Designing a minibinder for a YqcC-like protein from Comamonas

The target, a Comamonas YqcC-like domain-containing protein or one domain of it: MSDTAHTLRQLLLQLEAEMRTASLWSAVPPSEQAMASTMPFMYDTLHIEEWLQWVFVPRLHALLDADAALPSSCSVQPLAEHEWTHRMPQGQHATVLELLAQIDATLTQSA

The starting binder, 70 residues long: SLKDMSREERRRALREFIEAFGRRFEEAHPGEPNIKERFVRILRRAMFSHFLLEGDPESYREFLEVLEEV

The predicted pose of the binder on its target:
Amino acid sequence: MSDTAHTLRQLLLQLEAEMRTASLWSAVPPSEQAMASTMPFMYDTLHIEEWLQWVFVPRLHALLDADAALPSSCSVQPLAEHEWTHRMPQGQHATVLELLAQIDATLTQSA
Amino acid sequence: SLKDMSREERRRALREFIEAFGRRFEEAHPGEPNIKERFVRILRRAMFSHFLLEGDPESYREFLEVLEEV
């Protein structure tokens, strides 16, 4: 597990760094009401980058920290690409999308 | 969490999500062919990941059933 876990940890660190560079990472957490959403991806209360920062990334770090089973499949890059292409068509998110594709591939291959 | 809801509540929440995503997808891609097939493909894969992270494979099965009804 250490090779996949090590790769995933490095990708998550790179993802945060690139999200900061692309202005997709915020110091202000969503409200408790927004985080209480039961809709998938908290789609009614969070933008995809907020879900990535405050739900997805911390969840994967927690699984790695606990040496717990990782998801055997992941497909977040296409969702993020759709959302950002629509909302930020001139945004500089290509590197972030590439990292998401690598995370998707790493988790999907670890099965 | 969806797994803490009744079956009726879960299916309603899933339908609301699918319809909200579909509306935003159609608005973002006006006049493009095969719009429904495209957003369904994205949702199938993204929702599998979502339910794996939540530890809730039963809600993924219900999601697929509701998706076919839309």
């Amino acid at each position: 597990m250490s090779d996949t876990a090590h790769t995933l940890r490095q990708l998550l660190l790179q993802l945060e760094a690139e999200m900061r560079t692309a202005s997709l990472w915020s110091a202000v957490p969503p409200s408790e009401q927004a985080m209480a959403s039961t809709m998938p991806f908290m789609y009614d209360t969070l933008h995809i980058e907020e879900w990535l920062q405050w739900v997805f990334v911390p969840r994967l770090h927690a699984l790695l920290d606990a040496d717990a089973a990782l998801p055997s499949s992941c497909s977040v890059q296409p969702l993020a690409e759709h959302e950002w292409t629509h909302r930020m068509p001139q945004g500089q998110h290509a590197t972030v999308l590439e990292l998401l594709a690598q995370i998707d591939a790493t988790l999907t291959q670890s099965a | 969490s969806l797994k803490d809801m009744s079956r009726e509540e879960r299916r309603r929440a899933l339908r609301e999500f699918i319809e909200a995503f579909g509306r935003r997808f159609e608005e973002a891609h006006p006049g493009e062919p095969n719009i429904k097939e495209r957003f369904v493909r994205i949702l199938r894969r993204a929702m599998f990941s979502h339910f794996l992270l939540e530890g809730d494979p039963e809600s993924y099965r219900e999601f697929l059933e509701v998706l076919e009804e839309v």

The site includes a target loop carrying T38, M39, P40, F41, Y43 and D44. A second loop, P71 to S75, leads into a helical stretch bearing P78, L79, H82 and H86, while W51, F56, R59 and L60 form another helical patch. The binder meets this surface mainly with two helices. All structures and outcomes described here come from computation, and none has been checked by experiment.

1. Q: What does F17Y, in the binder's first helix, do to the starting design? A: It ranks far lower. F17 lies against target M39, P40, F41 and Y43, whereas the tyrosine variant cannot be placed reliably on the target. An added hydroxyl may be hard to accommodate in this particular sequence, but there are no new contacts to confirm that.

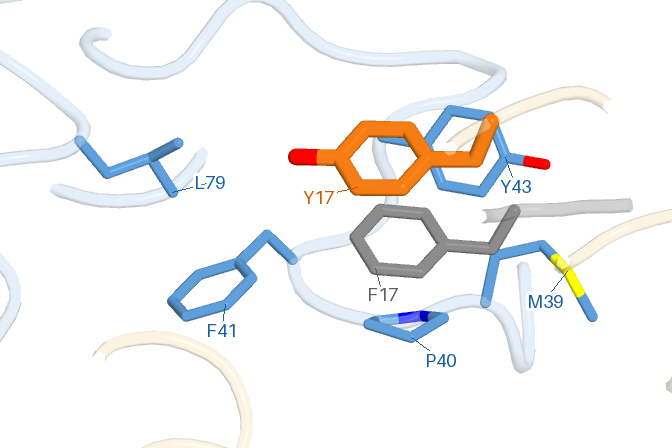
F17Y, with the old side chain in gray, the new one in orange, and target M39, P40, F41, Y43 and L79 in blue. Dashes in these pictures mark polar contacts in a single prediction; some don't hold up in repeat predictions, and the text doesn't count them.

2. Q: How does A46Y/F48S, in the second helix, fare? A: The pair ranks lower, so the start stays the best design so far. A46 originally touches target F41, and F48 touches target S73. The variant has no dependable bound structure. Crowding by tyrosine or loss of the phenylalanine ring could be responsible.

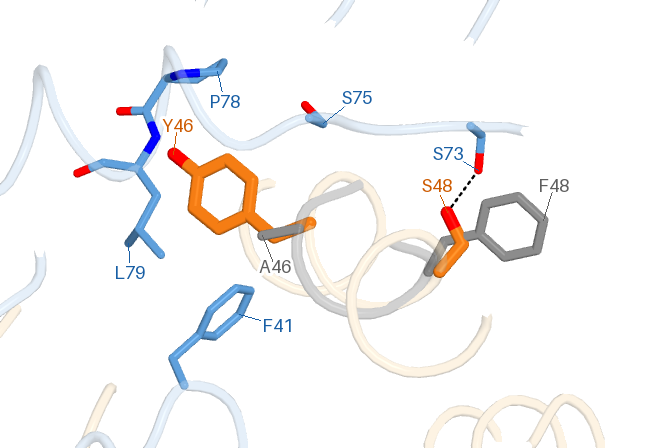
A46Y/F48S beside target F41, S73, S75, P78 and L79.

3. Q: What happens when A20L lengthens a side chain on the first helix? A: It is predicted to boost binding and is carried forward. Alanine reaches only target Y43, while leucine also reaches M39 and D44. The wider coverage seems to outweigh losses elsewhere, including the salt bridge from binder R24 to target E83.

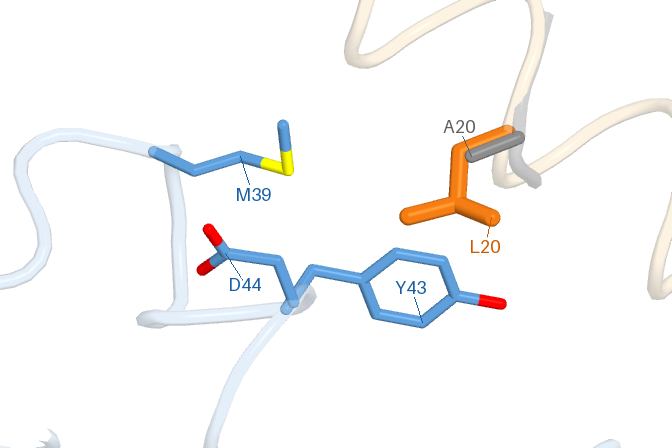
A20L with target M39, Y43 and D44.

4. Q: What about F21Y, one position along? A: This variant ranks far lower and is dropped. F21 sits among target Y43, L79 and H82, and with tyrosine no clear binding arrangement emerges. A plausible cost is burying a hydroxyl, which gives up hydrogen bonds to water and needs a partner in return.

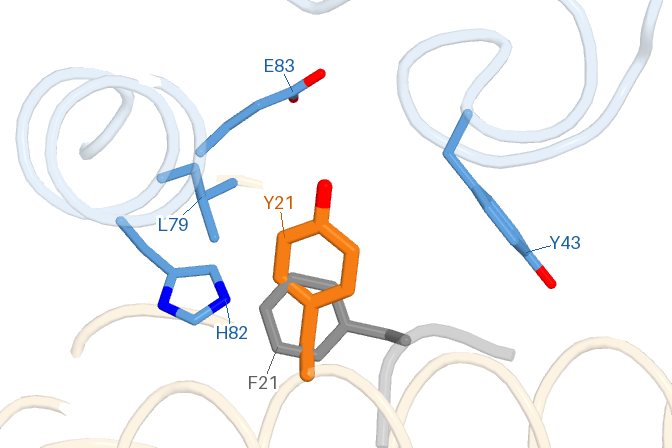
F21Y near target Y43, L79, H82 and E83.

5. Q: Where does R24F/A28D, further along the first helix, rank? A: Far lower than the best design so far. There, R24 rests on target Y43 and hydrogen-bonds to its backbone, while A28 meets target H86. Phenylalanine cannot donate that bond, and aspartate is charged and less suited to a helix. The variant's placement is uncertain, and neither substitution can be singled out.

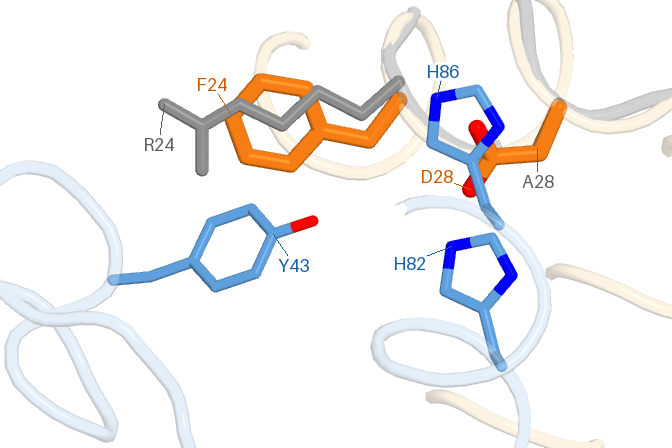
R24F/A28D laid onto the earlier design's pose, with target Y43, H82 and H86.

6. Q: Suppose the only substitution is A28P? A: That is predicted to diminish binding, so alanine stays. Proline still touches target H86, but binder F21 loses contact with target H82. Lacking a backbone amide hydrogen, proline may distort the end of the helix.

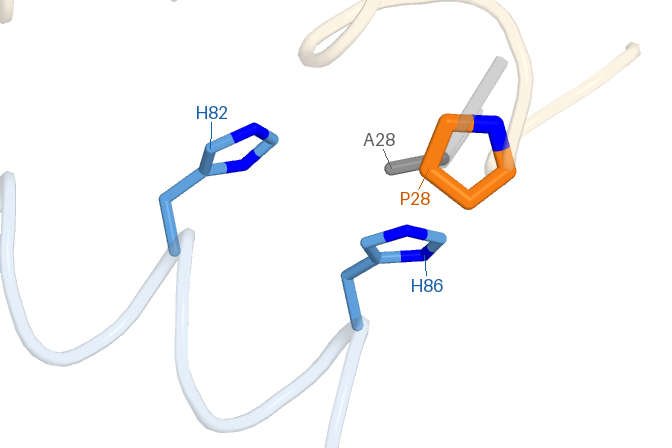
A28P beside target H82 and H86.

7. Q: What does S1L do at the binder's amino terminus? A: It ranks lower and is set aside. Serine and leucine alike only graze target T38. Elsewhere, binder L2 and I42 lose target P40 and P78 respectively, and binder L53 trades target P71 for F56. The contacts at position 1 do not explain the result.

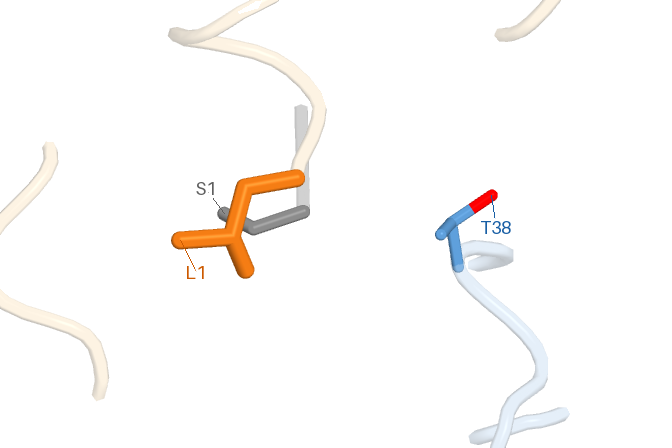
S1L and target T38.

8. Q: How does R24I/R45K, replacing an arginine on each helix, compare? A: It ranks far lower, with no trustworthy model of the complex. R45 only brushes target S75, and lysine keeps its charge. Isoleucine cannot reproduce the hydrogen bond from R24 to the target's Y43 backbone, a possible cause that this pair does not isolate.

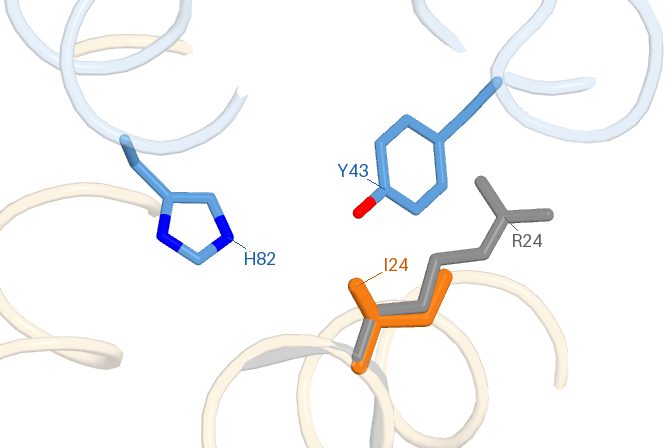
R24I superimposed on the earlier design's pose, near target Y43 and H82.

9. Q: And R24V by itself? A: This too ranks far lower, and the binder finds no convincing position. Here the loss belongs to position 24 alone. Every variant with a nonpolar replacement there fares badly, suggesting that arginine's reach and hydrogen bond to the target's Y43 backbone matter. R24 stays.

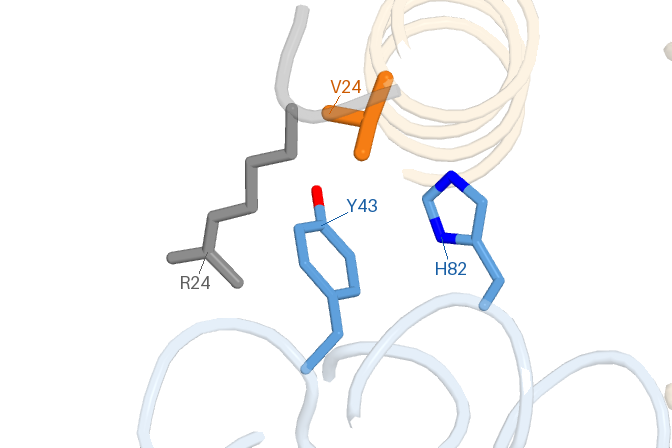
R24V with target Y43 and H82.

10. Q: What follows from M5L/A13V, in the opening loop and first helix? A: The variant ranks higher and becomes the best design so far. L5 keeps methionine's contact with target T38, and V13 reaches target M39, where alanine has no stable contact. Extra nonpolar coverage of this loop may explain the gain, though the substitutions are not tested apart.

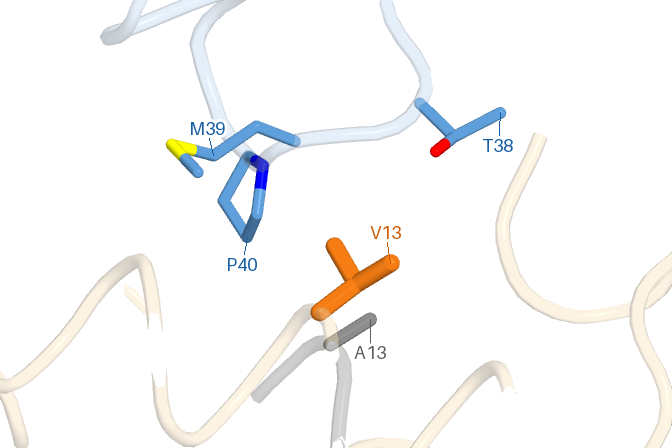
A13V near target T38, M39 and P40.

11. Q: What if F21M/L53Y removes a ring from the first helix and adds one to the second? A: The pair is predicted to diminish binding and is not kept. M21 holds target Y43 and L79 but loses H82. Y53 retains target R59 and P71, adds F56 and L60, and hydrogen-bonds to R59. Binder A46 also loses target L79. Gains in one patch apparently need not compensate for losses in another.

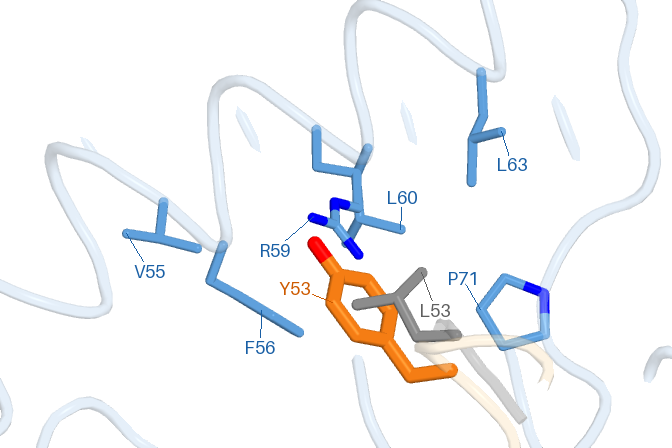
L53Y among target V55, F56, R59, L60, L63 and P71.

12. Q: How does S1L/R45Y fare? A: It ranks lower, and both substitutions are discarded. Positions 1 and 45 still only skim target T38 and S75 respectively. Other contacts shift both ways: binder H50 gains a hydrogen bond to the target's F41 backbone, while binder F17 loses target F41 and binder I42 loses target P78. No clear local cause emerges.

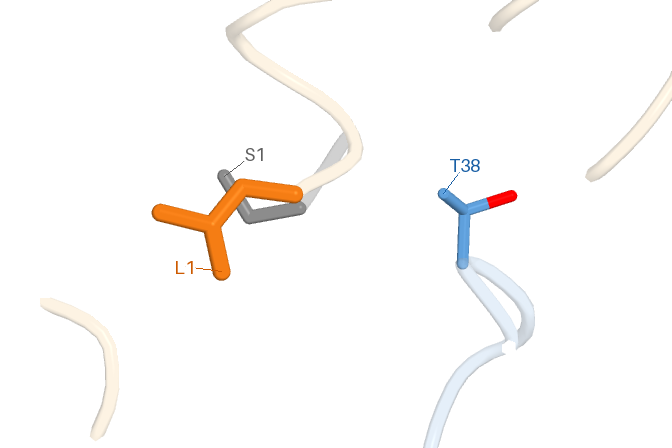
S1L next to target T38.

13. Q: What does trimming a second-helix side chain with M47A do? A: It is predicted to boost binding, and it is kept. Methionine lies against target P40, whereas alanine hardly reaches target F41. However, binder L14 and F51 now both meet P40. Removing bulk may let other side chains settle onto the target loop.

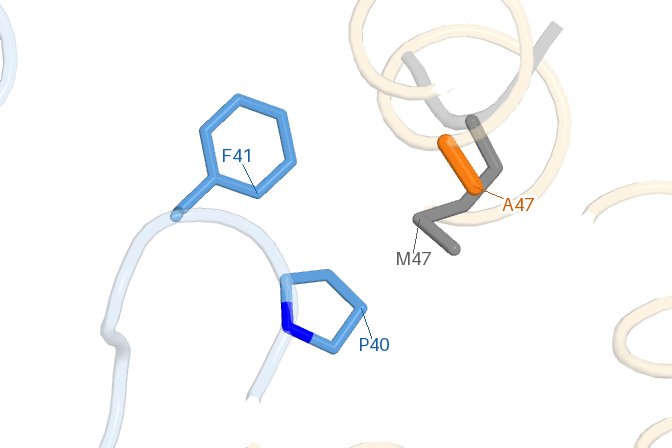
M47A beside target P40 and F41.

14. Q: Where does H29N/A46I land? A: It ranks about level, leaving the best design so far unchanged. In the loop after the first helix, either residue at 29 makes only glancing contact with target H82. I46 touches target F41 and L79, as alanine already does, which fits the similar ranking.

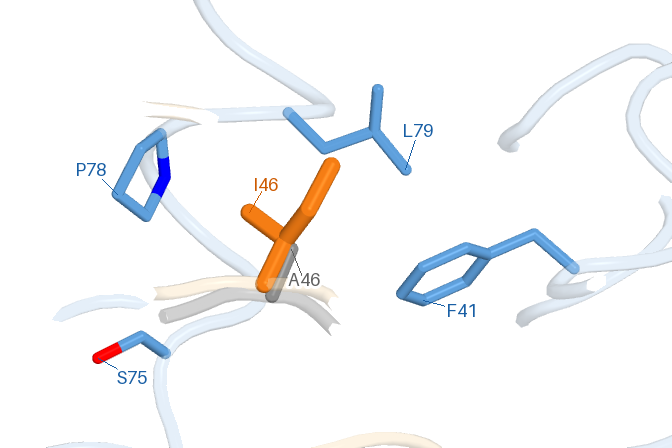
A46I with target F41, S75, P78 and L79.

15. Q: What is the effect of F17Y/F48P? A: The pair ranks higher and is carried forward. Y17 keeps phenylalanine's contacts with target M39, P40, F41 and Y43, and P48 still meets target S73. Binder S49 gains contact with target F41, and binder H50 hydrogen-bonds to that residue's backbone, although binder L5 loses target T38. Since F17Y alone ranks far lower in the starting design, its effect seems to depend on F48P, the substitutions kept since then, or both.

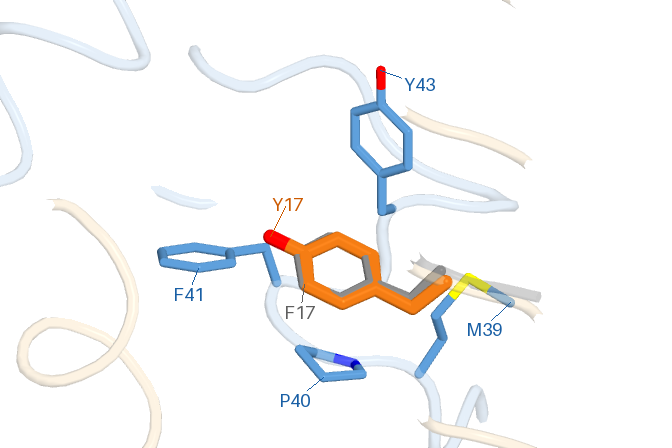
F17Y against target M39, P40, F41 and Y43.

16. Q: What if L20H/F25R makes the first helix more polar? A: The variant ranks far lower and is dropped. L20 lies against target Y43 and D44, and F25 against target H82. With both replaced, the complex cannot be modelled with confidence. This face probably prefers nonpolar side chains at one or both positions.

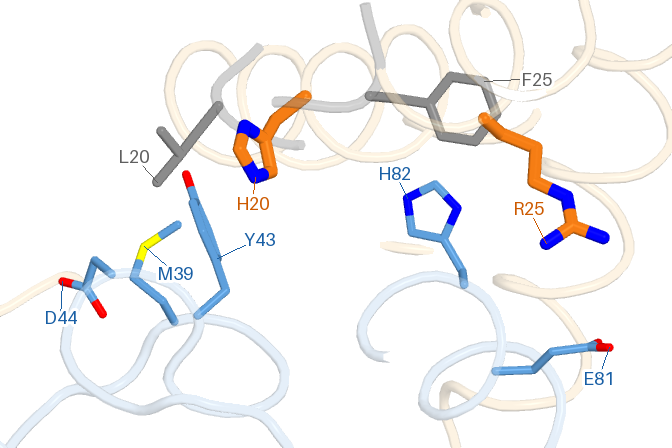
L20H/F25R near target M39, Y43, D44, E81 and H82.

17. Q: How do the larger side chains of F21Y/L53W compare? A: They are predicted to diminish binding, so F21 and L53 remain. Y21 keeps target Y43, L79 and H82, while W53 gains target C74 and L107 but loses W51. Binder H50 also loses its hydrogen bond to the target's F41 backbone. The added bulk may disturb the fit, though neither substitution is isolated here.

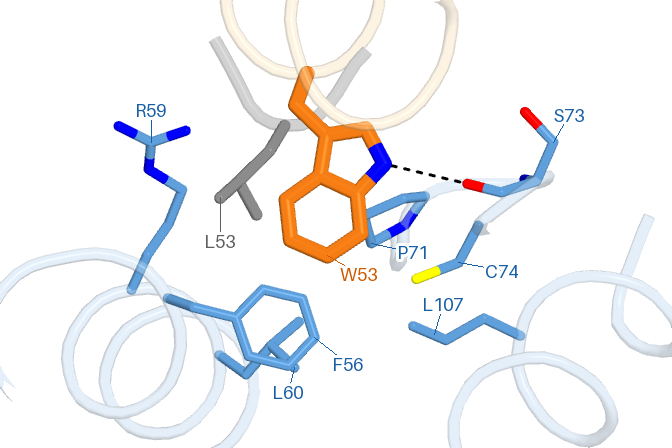
L53W among target F56, R59, L60, P71, C74 and L107.

18. Q: What comes of A28H/H50V, one substitution on each helix? A: It ranks lower and is not adopted. H28 touches and hydrogen-bonds to target H86, which A28 already bonds through its backbone. V50 keeps contact with target P40 and F41, but its side chain cannot bond to the F41 backbone. That loss is a plausible cause, although H28 may contribute.

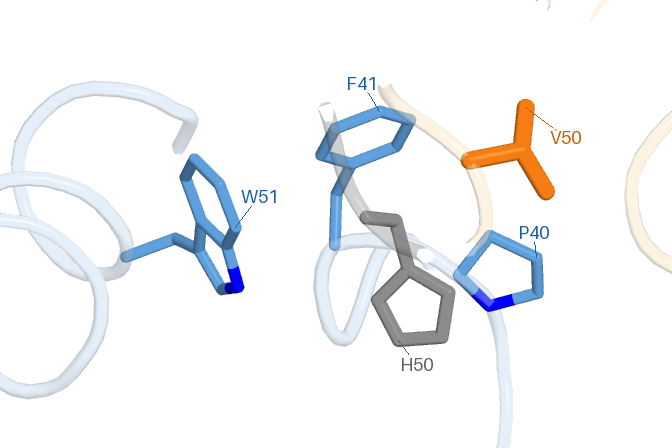
H50V with target P40, F41 and W51.

19. Q: What does I42F/A46I do in the second helix? A: It ranks higher, and both substitutions are kept. F42 adds target P78 to isoleucine's contacts with L79 and H82, and I46 retains target F41 and L79. Binder H29 gains a hydrogen bond to target H82, while binder F21 gives up L79 and H82. The level result for H29N/A46I hints at a role for the new ring, but the gain may need both substitutions.

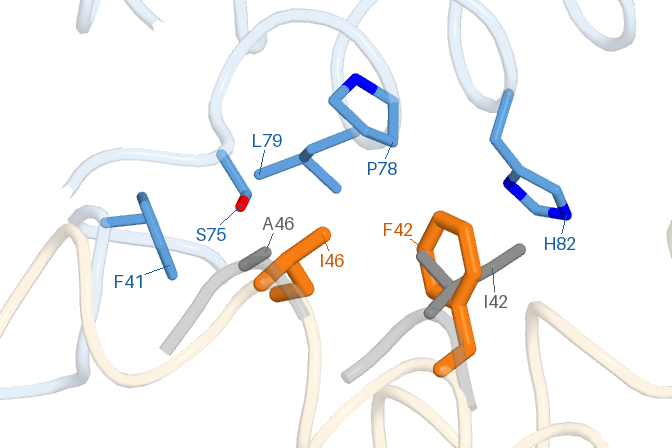
I42F/A46I beside target F41, S75, P78, L79 and H82.

The best design overall is variant 19, which carries M5L/A13V/F17Y/A20L/I42F/A46I/M47A/F48P, ranks far higher than the start and has a confidently predicted interface.

Its sequence: SLKDLSREERRRVLREYIELFGRRFEEAHPGEPNIKERFVRFLRRIAPSHFLLEGDPESYREFLEVLEEV

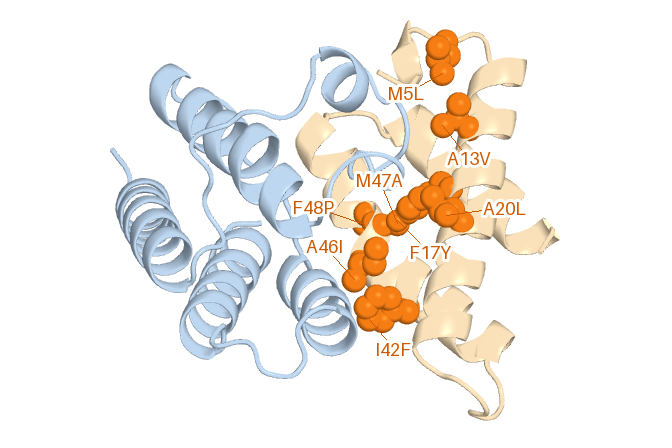
The whole final complex, with the target in pale blue, the binder in pale orange and side chains that differ from the start as orange spheres.

What, then, does this target want from a binder? The predictions favor broad, largely nonpolar coverage of the target loop from T38 to D44, supplied by binder L2, L5, V13, L14, L20, F21, F51 and an aromatic ring at 17. They also favor side chains that hydrogen-bond to that loop's backbone: binder R24 to target Y43, and probably binder H50 to target F41.

On the target's P78, L79 and H82, the favored design places hydrophobic F25, F42 and I46, with a small A28 opposite target H86. Binder S49 bonds to the target's S75 backbone, and leucine at 53 suffices for the patch around target F56 and R59. At 47, alanine is preferred to methionine.

The predictions argue against nonpolar replacements for binder R24, tyrosine at 21, proline at 28 and leucine at 1. Polar residues at 20 and 25, tyrosine at 46 and large rings at 53 also look unfavorable, though that evidence comes only from paired substitutions. Tyrosine at 17 is favored only in combination, so it needs to be judged within the sequence that will carry it.